# Side-chain changes in an antibody Fv against an OmpR/PhoB-type domain

The target is an OmpR/PhoB-type domain-containing protein from Vibrionales, possibly a single domain of it.

Target sequence: MNHTIDFSGLLIDTNSRTITNQQGNRIALRPQVLSVLCLLVENIGKPITKEHIIDVCWDGELSSPHALANVIYNLRNVFARLRTPHIQILTVTKFGYALSIKEGVLV

Starting Fv: VH: QVQLVQSGAEVKKPGASVKVSCKASGYTFDFDFINWMRQAPGQGLEWMGWIQEVSGETTYADKFQGRVTFTLDTSISTAYMELSRLRSDDTAVYYCARTDDDRATPDYWGQGTLVTVSS VL: DVVMTQSPLSLPVTLGQPASISCRSSQSVLLDEYNTQLHWYLQKPGQSPQLLIYLASKRFSGVPDRFSGSGSGTDFTLKISRVEAEDVGVYYCMQNLHEPYTFGQGTKLEIK

Structure prediction before any mutation:
């Protein structure tokens, strides 16, 4: 795993488990939240199935029935706090999730 | 059981500073947020900002920017709010409240700390 | 700032009757399709606020089922099916999608 990941004006530090915006605002992420974020970032623009996310991030077995949905909700709140409206996690009905970057959206 | 216990009431003169403590118990003091709110006598609630327990990252409402500082002592699971250059209209009950990062809303509140600013 | 407007501001109710409180936000508080950053608090006399409803419609732990929340986008309602004496206090709606987080003016519920 890389120590830092830079995407769309955000910096993920996998050692400190933080995400930082261009204004220097930083939020610490739970390990599971970070894991899902990294997988979505590795696949920007591509839908990832719920099953694949569970396999990679939970070794095939969720810690609770709603764990993935709670992580996605948490990530959406993280982006709202960091004021990055151009970064969205899209729900792909009956499939999974995709991280989407919208060009030209004012922050 | 989640509990937030605040320091006692304070009386201050205009121009002074006040520091209110908020000791948390009943949960792991790490990824959640401590929000600070205030309520002037007979008035509604006003959000002042938040601090994340593990990172110490803060956000302050613009109205308080430059006068308020949030800090932590993680060794005793305690958050602090310091408000400087006090004015009479800073007289209020000050509350801390925990935000669970999953629900993202203040769920448990401290008992409140009355700060009275008078000459 | 997002302005949260409550109606009514004063709500005298006969014990056992239903009550309804409206909250309107000046901007949408929708985080996504299923999550709305609109919450309801009750401040009983002499107490700190307590969470009743989060995410527009979800009851917090220990909150009686006579309390319910509904609404979407910018228009929200808190309902109490049968008002009890312990429900007296000031009700606030609150949004935490847009910084600064803002509260409504409060609705004072009283038994008449």
């Amino acid at each position: 795993m890389n120590h830092t990941i830079d995407f769309s004006g955000l910096l993920i530090d996998t050692n400190s488990r933080t995400i930082t915006n261009q204004q220097g605002n930083r939020i610490a992420l739970r390990p599971q939240v970070l894991s899902v974020l990294c997988l979505l970032v590795e696949n920007i623009g591509k839908p990832i199935t719920k099953e694949h996310i569970i396999d990679v991030c939970w070794d095939g077995e969720l810690s609770s029935p709603h764990a993935l949905a709670n992580v996605i909700y948490n990530l959406r709140n993280v982006f709202a706090r960091l004021r990055t409206p151009h970064i969205q996690i899209l729900t792909v009905t009956k499939f999974g999730y995709a991280l989407s970057i919208k060009e030209g959206v004012l922050v | 059981q989640v509990q937030l216990v605040q320091s006692g009431a304070e009386v201050k003169k205009p121009g002074a500073s006040v520091k209110v403590s908020c000791k948390a118990s009943g949960y792991t003091f790490d990824f959640d947020f401590i929000n600070w709110m205030r309520q002037a006598p007979g008035q509604g609630l006003e959000w002042m900002g938040w601090i994340q327990e593990v990172s110490g990252e803060t956000t302050y409402a613009d109205k308080f920017q430059g006068r308020v500082t949030f800090t932590l002592d993680t060794s005793i699971s305690t958050a602090y709010m310091e408000l400087s250059r006090l004015r009479s209209d800073d007289t209020a009950v000050y509350y801390c409240a925990r935000t669970d990062d999953d629900r993202a809303t203040p769920d448990y509140w401290g008992q409140g700390t009355l700060v009275t600013v008078s000459s | 700032d997002v302005v949260m407007t409550q109606s009514p501001l004063s709500l005298p109710v006969t014990l056992g009757q239903p009550a309804s409180i409206s909250c309107r936000s000046s901007q949408s508080v929708l985080l996504d399709e299923y999550n709305t950053q609109l919450h309801w608090y009750l401040q009983k006399p002499g107490q700190s606020p307590q969470l009743l409803i989060y995410l527009a419609s979800k009851r917090f732990s220990g909150v009686p089922d006579r309390f319910s929340g509904s609404g979407s986008g910018t228009d929200f309602t808190l309902k109490i099916s049968r008002v009890e004496a312990e429900d007296v206090g000031v009700y606030y709606c609150m949004q935490n999608l847009h910084e600064p987080y803002t509260f409504g003016q409060g609705t004072k519920l009283e038994i008449k």

The site has two parts: a strand and loop running from Asn25 to Arg30, and a helical face from Tyr73 to Arg81, with Arg83 just beyond. Binder residues are always marked heavy or light and are numbered sequentially along each chain; unmarked residues are the target's.

Structures and binding changes alike are computed predictions of each variant's interface, not measurements. Each round builds on the best design so far, initially the starting Fv.

## Round 1: glutamine in place of heavy Phe31 and light Glu99

Heavy Phe31 lies against Ala28, Leu29 and Arg30, while light Glu99 forms a salt bridge with Arg83. Once both glutamines are in the sequence, predicted affinity is far lower, and the variant cannot be placed reliably. Losing the ring, the charge or both could be responsible.

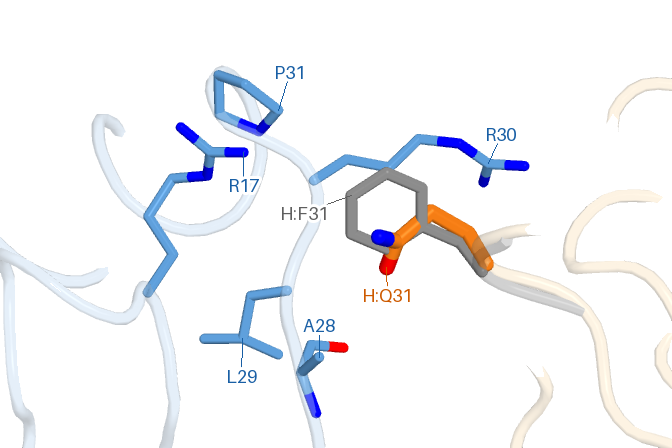
Glutamine (orange) in place of heavy Phe31 (gray), overlaid on the earlier pose, with target Arg17 and Ala28 to Pro31 in blue. These views use one predicted model apiece and draw its polar contacts as dashes; the text goes by what most predictions agree on, which may be fewer bonds.

## Round 2: glutamine in place of light Leu31, isoleucine in place of light Asp32

In CDR-L1, light Leu31 rests on Tyr73 and Arg76, and light Asp32 pairs with the charge of Arg76. When the two mutations are modeled, the complex is severely destabilized and has no well-defined arrangement. Either could loosen the hold on the helix.

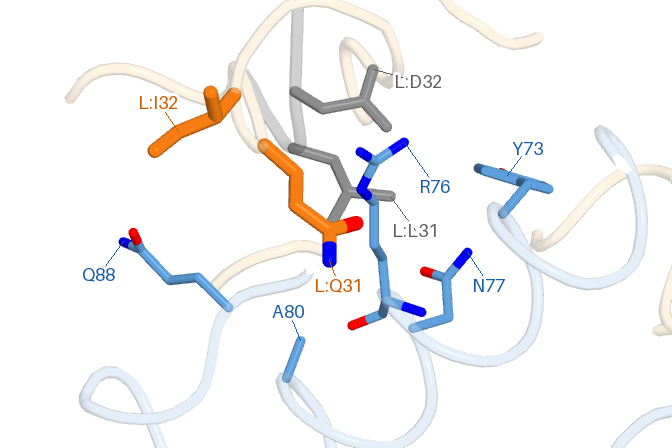
Glutamine and isoleucine in place of light Leu31 and Asp32, overlaid on the earlier pose near Tyr73 and Arg76.

## Round 3: leucine in place of heavy Asp100

Heavy Asp100, in CDR-H3, makes no consistent contact with the target. The leucine variant's predicted affinity sinks far below that of the best design so far, and its position is uncertain. Direct contacts do not explain this; perhaps the aspartate helps shape the loop.

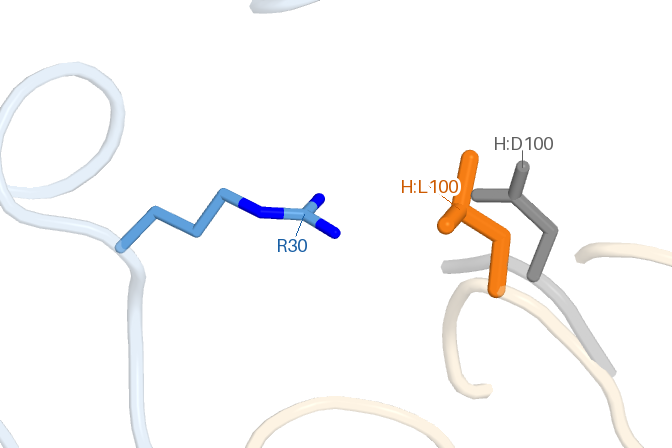
Leucine in place of heavy Asp100, overlaid on the earlier pose near Arg30.

## Round 4: glutamine in place of light Leu31

Here the leucine against Tyr73 and Arg76 changes alone. Following this mutation, the Fv is expected to bind far more weakly, with no dependable placement. The glutamine is thus damaging even with light Asp32 intact, probably because a polar amide covers the tyrosine ring and the arginine's aliphatic stem poorly.

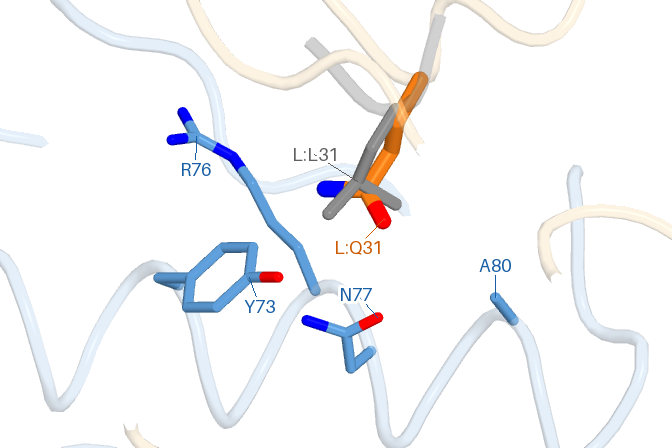
Glutamine in place of light Leu31, overlaid on the earlier pose near Tyr73 and Arg76.

## Round 5: tyrosine in place of light Leu55

Light Leu55 meets Tyr73 from CDR-L2. With tyrosine in the sequence, computed affinity is lower, and the binding geometry is unclear. The larger, rigid ring may crowd a spot that leucine fits.

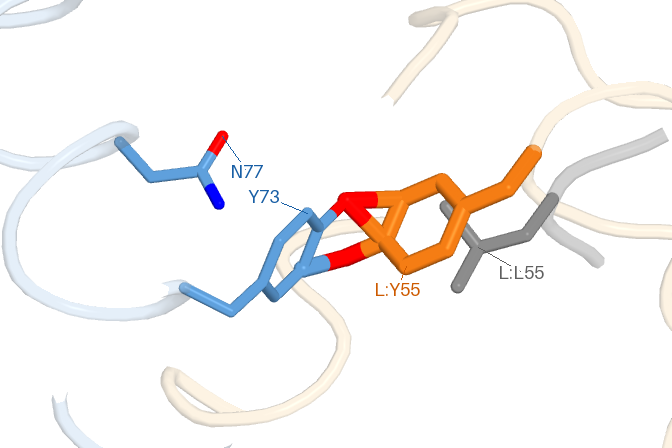
Tyrosine in place of light Leu55, with Tyr73 and Asn77.

## Round 6: methionine in place of heavy Phe33, lysine in place of light Glu99

Heavy Phe33 leans on Arg81, and light Glu99 pairs with Arg83. Modeling both mutations greatly destabilizes the complex, leaving no trustworthy structure. Lysine may repel Arg83, and methionine lacks a flat face for Arg81, but their effects cannot be separated.

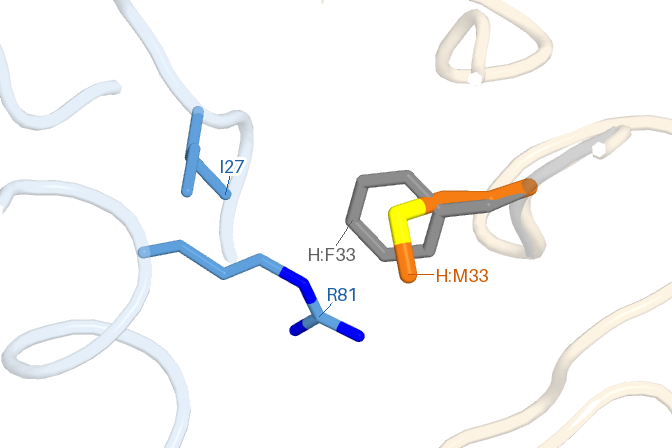
Methionine in place of heavy Phe33, overlaid on the earlier pose near Ile27 and Arg81.

## Round 7: tryptophan in place of light Tyr101

Light Tyr101, in CDR-L3, only grazes Arg81. The tryptophan variant's predicted affinity stays about level with the best design so far. The bigger ring is just as marginal against Arg81, apparently adding little useful surface, so tyrosine stays.

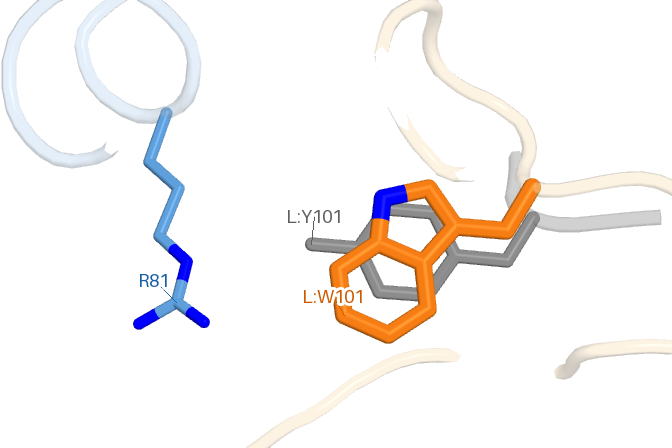
Tryptophan in place of light Tyr101, with Arg81.

## Round 8: threonine in place of light Leu31

This mutation shortens the side chain lying across Tyr73 and Arg76. Following it, the Fv is predicted to bind much more weakly, and its orientation is unresolved. Threonine probably offers too little hydrocarbon to replace leucine. The starting Fv remains the best design so far.

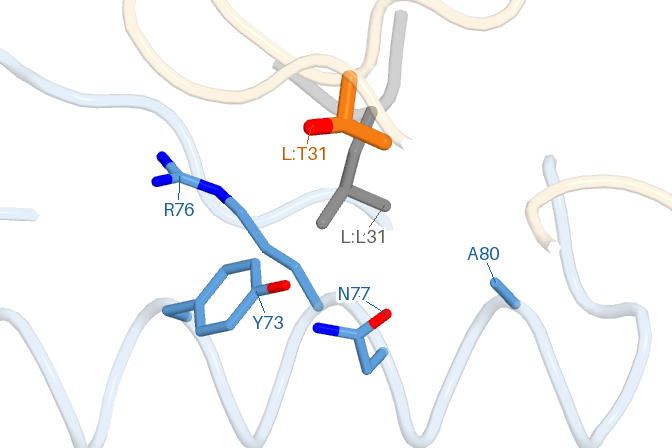
Threonine in place of light Leu31, overlaid on the earlier pose near Tyr73 and Arg76.

## Round 9: histidine in place of light Asn35

Light Asn35, also in CDR-L1, sits against Tyr73. When histidine is modeled, the complex is stabilized, and this becomes the best design so far. Histidine keeps the same partner, and its aromatic ring may suit the tyrosine better than an amide does. The gain comes despite a lost backbone hydrogen bond between heavy Asp101 and Asn74.

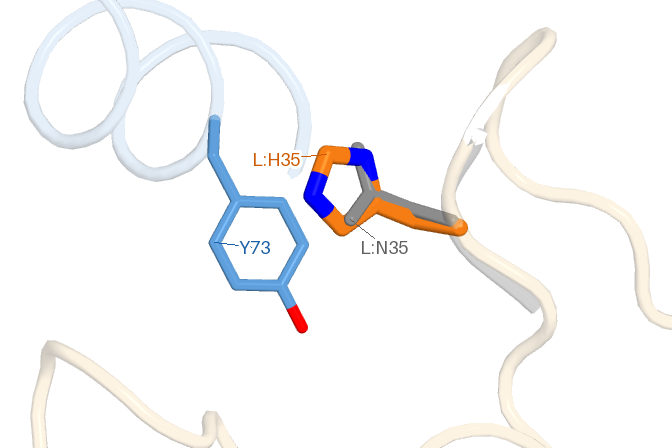
Histidine in place of light Asn35, with Tyr73.

## Round 10: tryptophan in place of heavy Ala104

Heavy Ala104, in CDR-H3, now touches Tyr73. The tryptophan variant's computed affinity rises above that of the best design so far, and it is carried forward with light His35.

The indole spans Tyr73, Asn74, Asn77, Val78 and Arg81, plausibly filling space that alanine leaves empty. Heavy Asp101 regains its backbone hydrogen bond to Asn74, while Arg81 gains a hydrogen bond with light Tyr101 and loses contact with heavy Phe33.

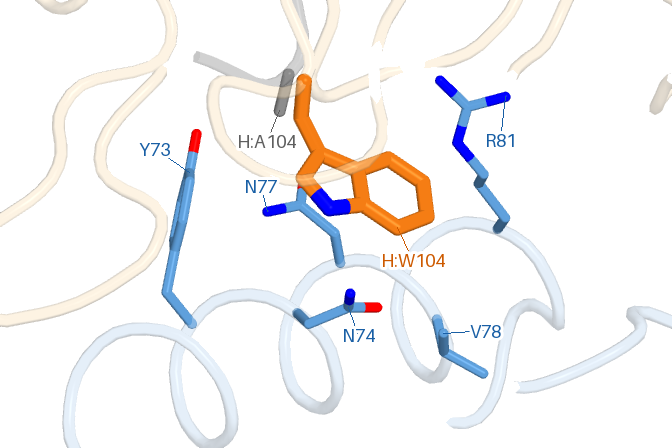
Tryptophan in place of heavy Ala104, with Tyr73, Asn74, Asn77, Val78 and Arg81.

## Round 11: aspartate in place of light Leu31

Light Leu31 still contacts Tyr73 and the positively charged Arg76. The aspartate variant's predicted affinity falls far below that of the best design so far, with no clear binding mode. Any attraction to the arginine seems too little to repay the loss of nonpolar contact.

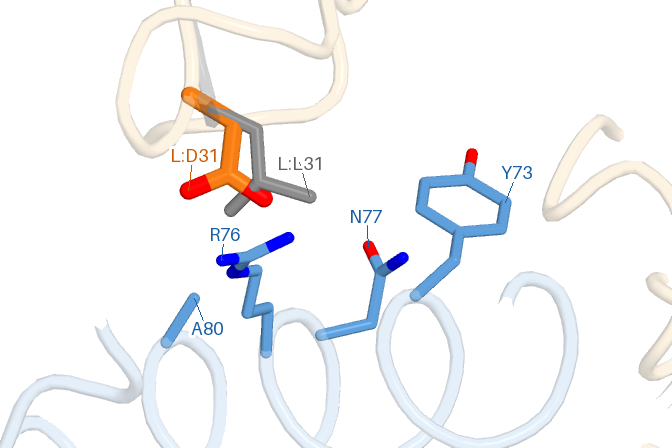
Aspartate in place of light Leu31, overlaid on the earlier pose near Tyr73 and Arg76.

## Round 12: leucine in place of heavy Trp104

Heavy Trp104 covers the helical face from Tyr73 to Arg81. Following the change to leucine, the Fv is expected to bind more weakly, so tryptophan stays.

Leucine reaches only Tyr73 and Asn77. Heavy Phe33 returns to Arg81, but light Gln37 loses its hydrogen bond to Tyr73. The breadth of the indole appears to matter, beyond its being hydrophobic.

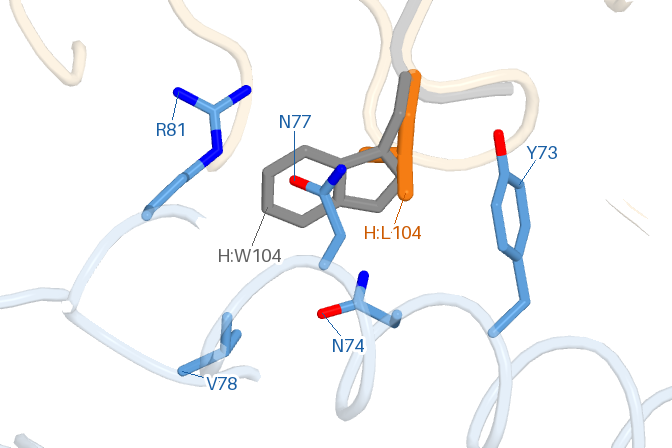
Leucine in place of heavy Trp104, with Tyr73, Asn74, Asn77, Val78 and Arg81.

## Round 13: phenylalanine in place of heavy Asp102

Heavy Asp102 forms a salt bridge with Arg30 in the starting Fv, but by now only brushes Tyr73. Once phenylalanine is in the sequence, predicted affinity is essentially unchanged. The ring merely skims Asn70 and Tyr73, suggesting a tolerant position at the rim. Aspartate is retained.

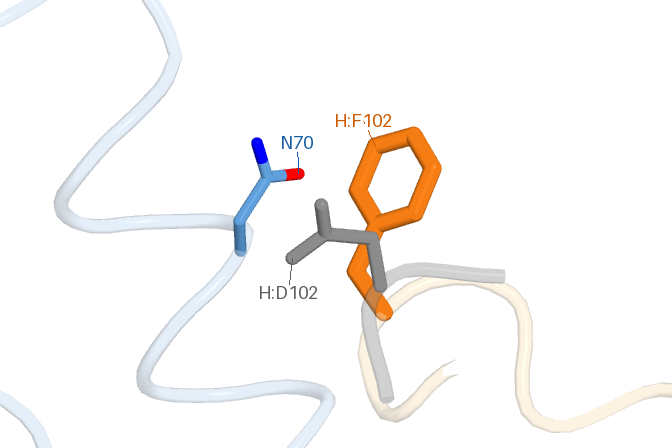
Phenylalanine in place of heavy Asp102, with Asn70.

## Round 14: serine in place of heavy Gln52

Heavy Gln52, in CDR-H2, lies against Ala28 and hydrogen-bonds to its backbone. When serine is modeled, the complex is strongly destabilized.

Serine loses Ala28 and scarcely reaches Asn25 and Arg26. Heavy Phe31 comes away from Leu29 and Arg30, and heavy Glu57 from Arg26. New contacts elsewhere, including hydrogen bonds from heavy Thr59 to Arg83 and heavy Trp104 to Asn74, do not compensate. Glutamine's reach probably anchors the heavy chain along the strand.

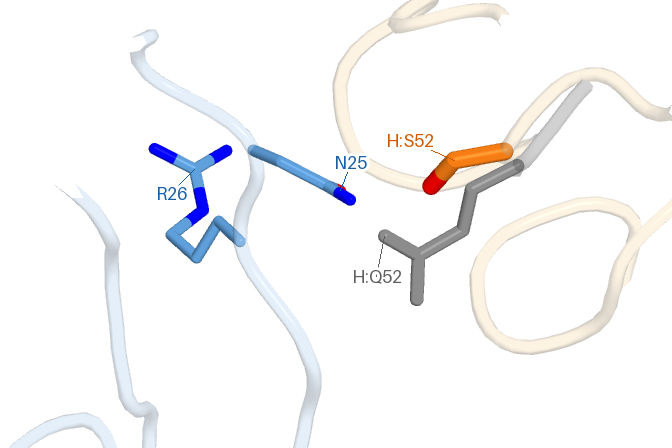
Serine in place of heavy Gln52, with the earlier binder overlaid on the new pose near Asn25 and Arg26.

## Round 15: leucine in place of heavy Phe31, threonine in place of heavy Ser55

Heavy Phe31 covers Ala28 through Arg30, while heavy Ser55 makes only glancing contact with Ala28. This variant's predicted affinity drops below that of the best design so far.

Leucine keeps the ring's partners, and threonine meets Ala28 and makes a backbone hydrogen bond with Arg26. Heavy Gln52 picks up Ile27, but light Gln37 loses its hydrogen bond to Tyr73. These contacts do not clearly explain the drop, and neither mutation can be singled out.

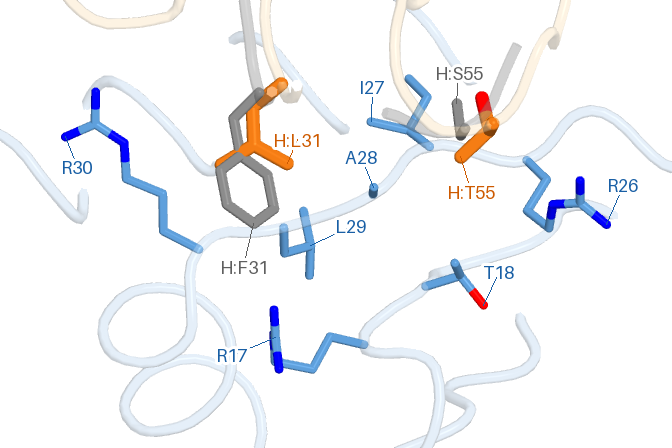
Leucine and threonine in place of heavy Phe31 and Ser55, with Arg17 and Arg26 to Arg30.

## Round 16: glutamate in place of light Leu31

A longer acid now replaces the leucine on Tyr73 and Arg76. Following this mutation, modeled binding is far weaker, and the Fv has no reliable position. Glutamine, threonine, aspartate and glutamate all fare badly here, which points to a need for nonpolar surface.

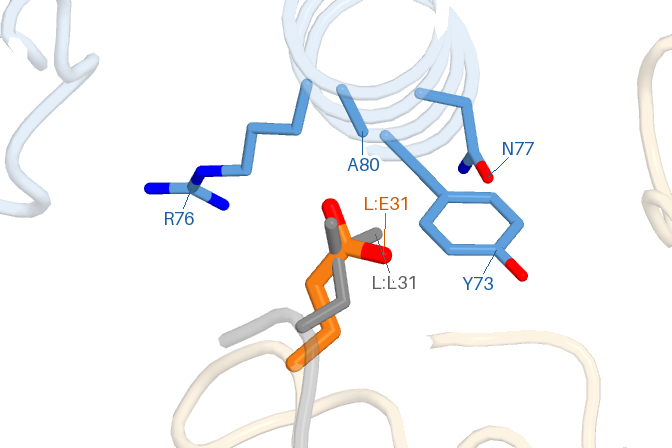
Glutamate in place of light Leu31, with Tyr73, Arg76, Asn77 and Ala80.

## Round 17: tyrosine in place of heavy Phe31, glycine in place of heavy Glu57

Heavy Phe31 lies along Ala28, Leu29 and Arg30, and heavy Glu57 rests against Arg26. Once both mutations are in the sequence, predicted affinity is far higher, and both are kept.

Tyrosine preserves the ring contacts and adds a hydrogen bond to Arg17, while glycine hardly meets Arg26. Heavy Phe33, heavy Trp50 and heavy Gln52 all gain contact with Ile27, although heavy Asp101 gives up a hydrogen bond to Asn74. The hydroxyl may secure CDR-H1, and removing the glutamate may let the strand settle closer, but the credit belongs to the pair.

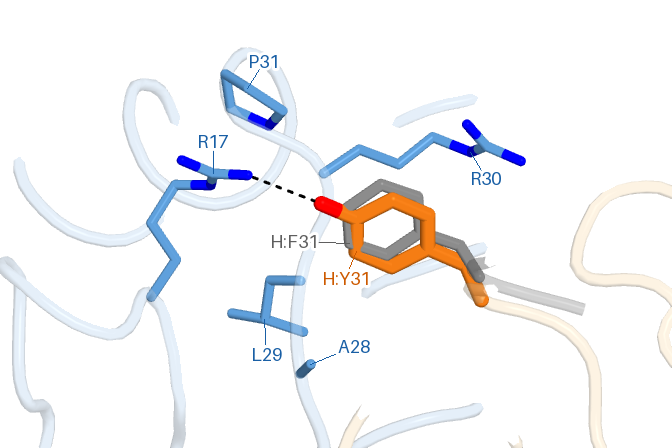
Tyrosine in place of heavy Phe31, with Arg17 and Ala28 to Pro31.

## The resulting design

The round 17 variant ranks best overall, with predicted binding far stronger than the starting Fv's. It carries light His35, heavy Trp104, heavy Tyr31 and heavy Gly57.

Final Fv: VH: QVQLVQSGAEVKKPGASVKVSCKASGYTFDYDFINWMRQAPGQGLEWMGWIQEVSGGTTYADKFQGRVTFTLDTSISTAYMELSRLRSDDTAVYYCARTDDDRWTPDYWGQGTLVTVSS VL: DVVMTQSPLSLPVTLGQPASISCRSSQSVLLDEYHTQLHWYLQKPGQSPQLLIYLASKRFSGVPDRFSGSGSGTDFTLKISRVEAEDVGVYYCMQNLHEPYTFGQGTKLEIK

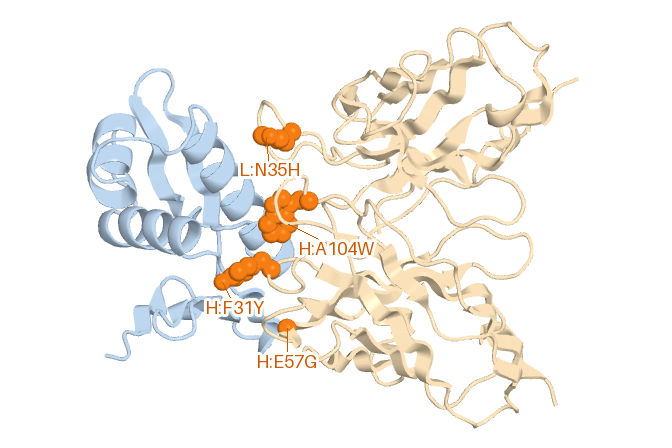
The whole final complex, with the target pale blue, the binder pale orange and side chains that differ from the start as orange spheres.

## What this target wants from a binder

On the helix, the predictions favor broad rings and nonpolar surface around Tyr73: tryptophan at heavy 104, histidine at light 35, and leucine at light 31 and light 55. Along the strand and loop, they favor heavy Gln52 reaching the Ala28 backbone, and tyrosine at heavy 31 combined with glycine at heavy 57.

Acids meet the surrounding arginines in the final model: heavy Asp101 with Arg30, light Asp32 with Arg76 and light Glu99 with Arg83. None is changed alone, so their individual worth is uncertain.

Extra aromatic bulk at light 101 or heavy 102 brings no computed benefit. The predictions argue against polar or acidic side chains at light 31, tyrosine at light 55, smaller side chains at heavy 52 or heavy 104, and leucine in place of heavy Asp100, even though that aspartate has no steady partner on the target.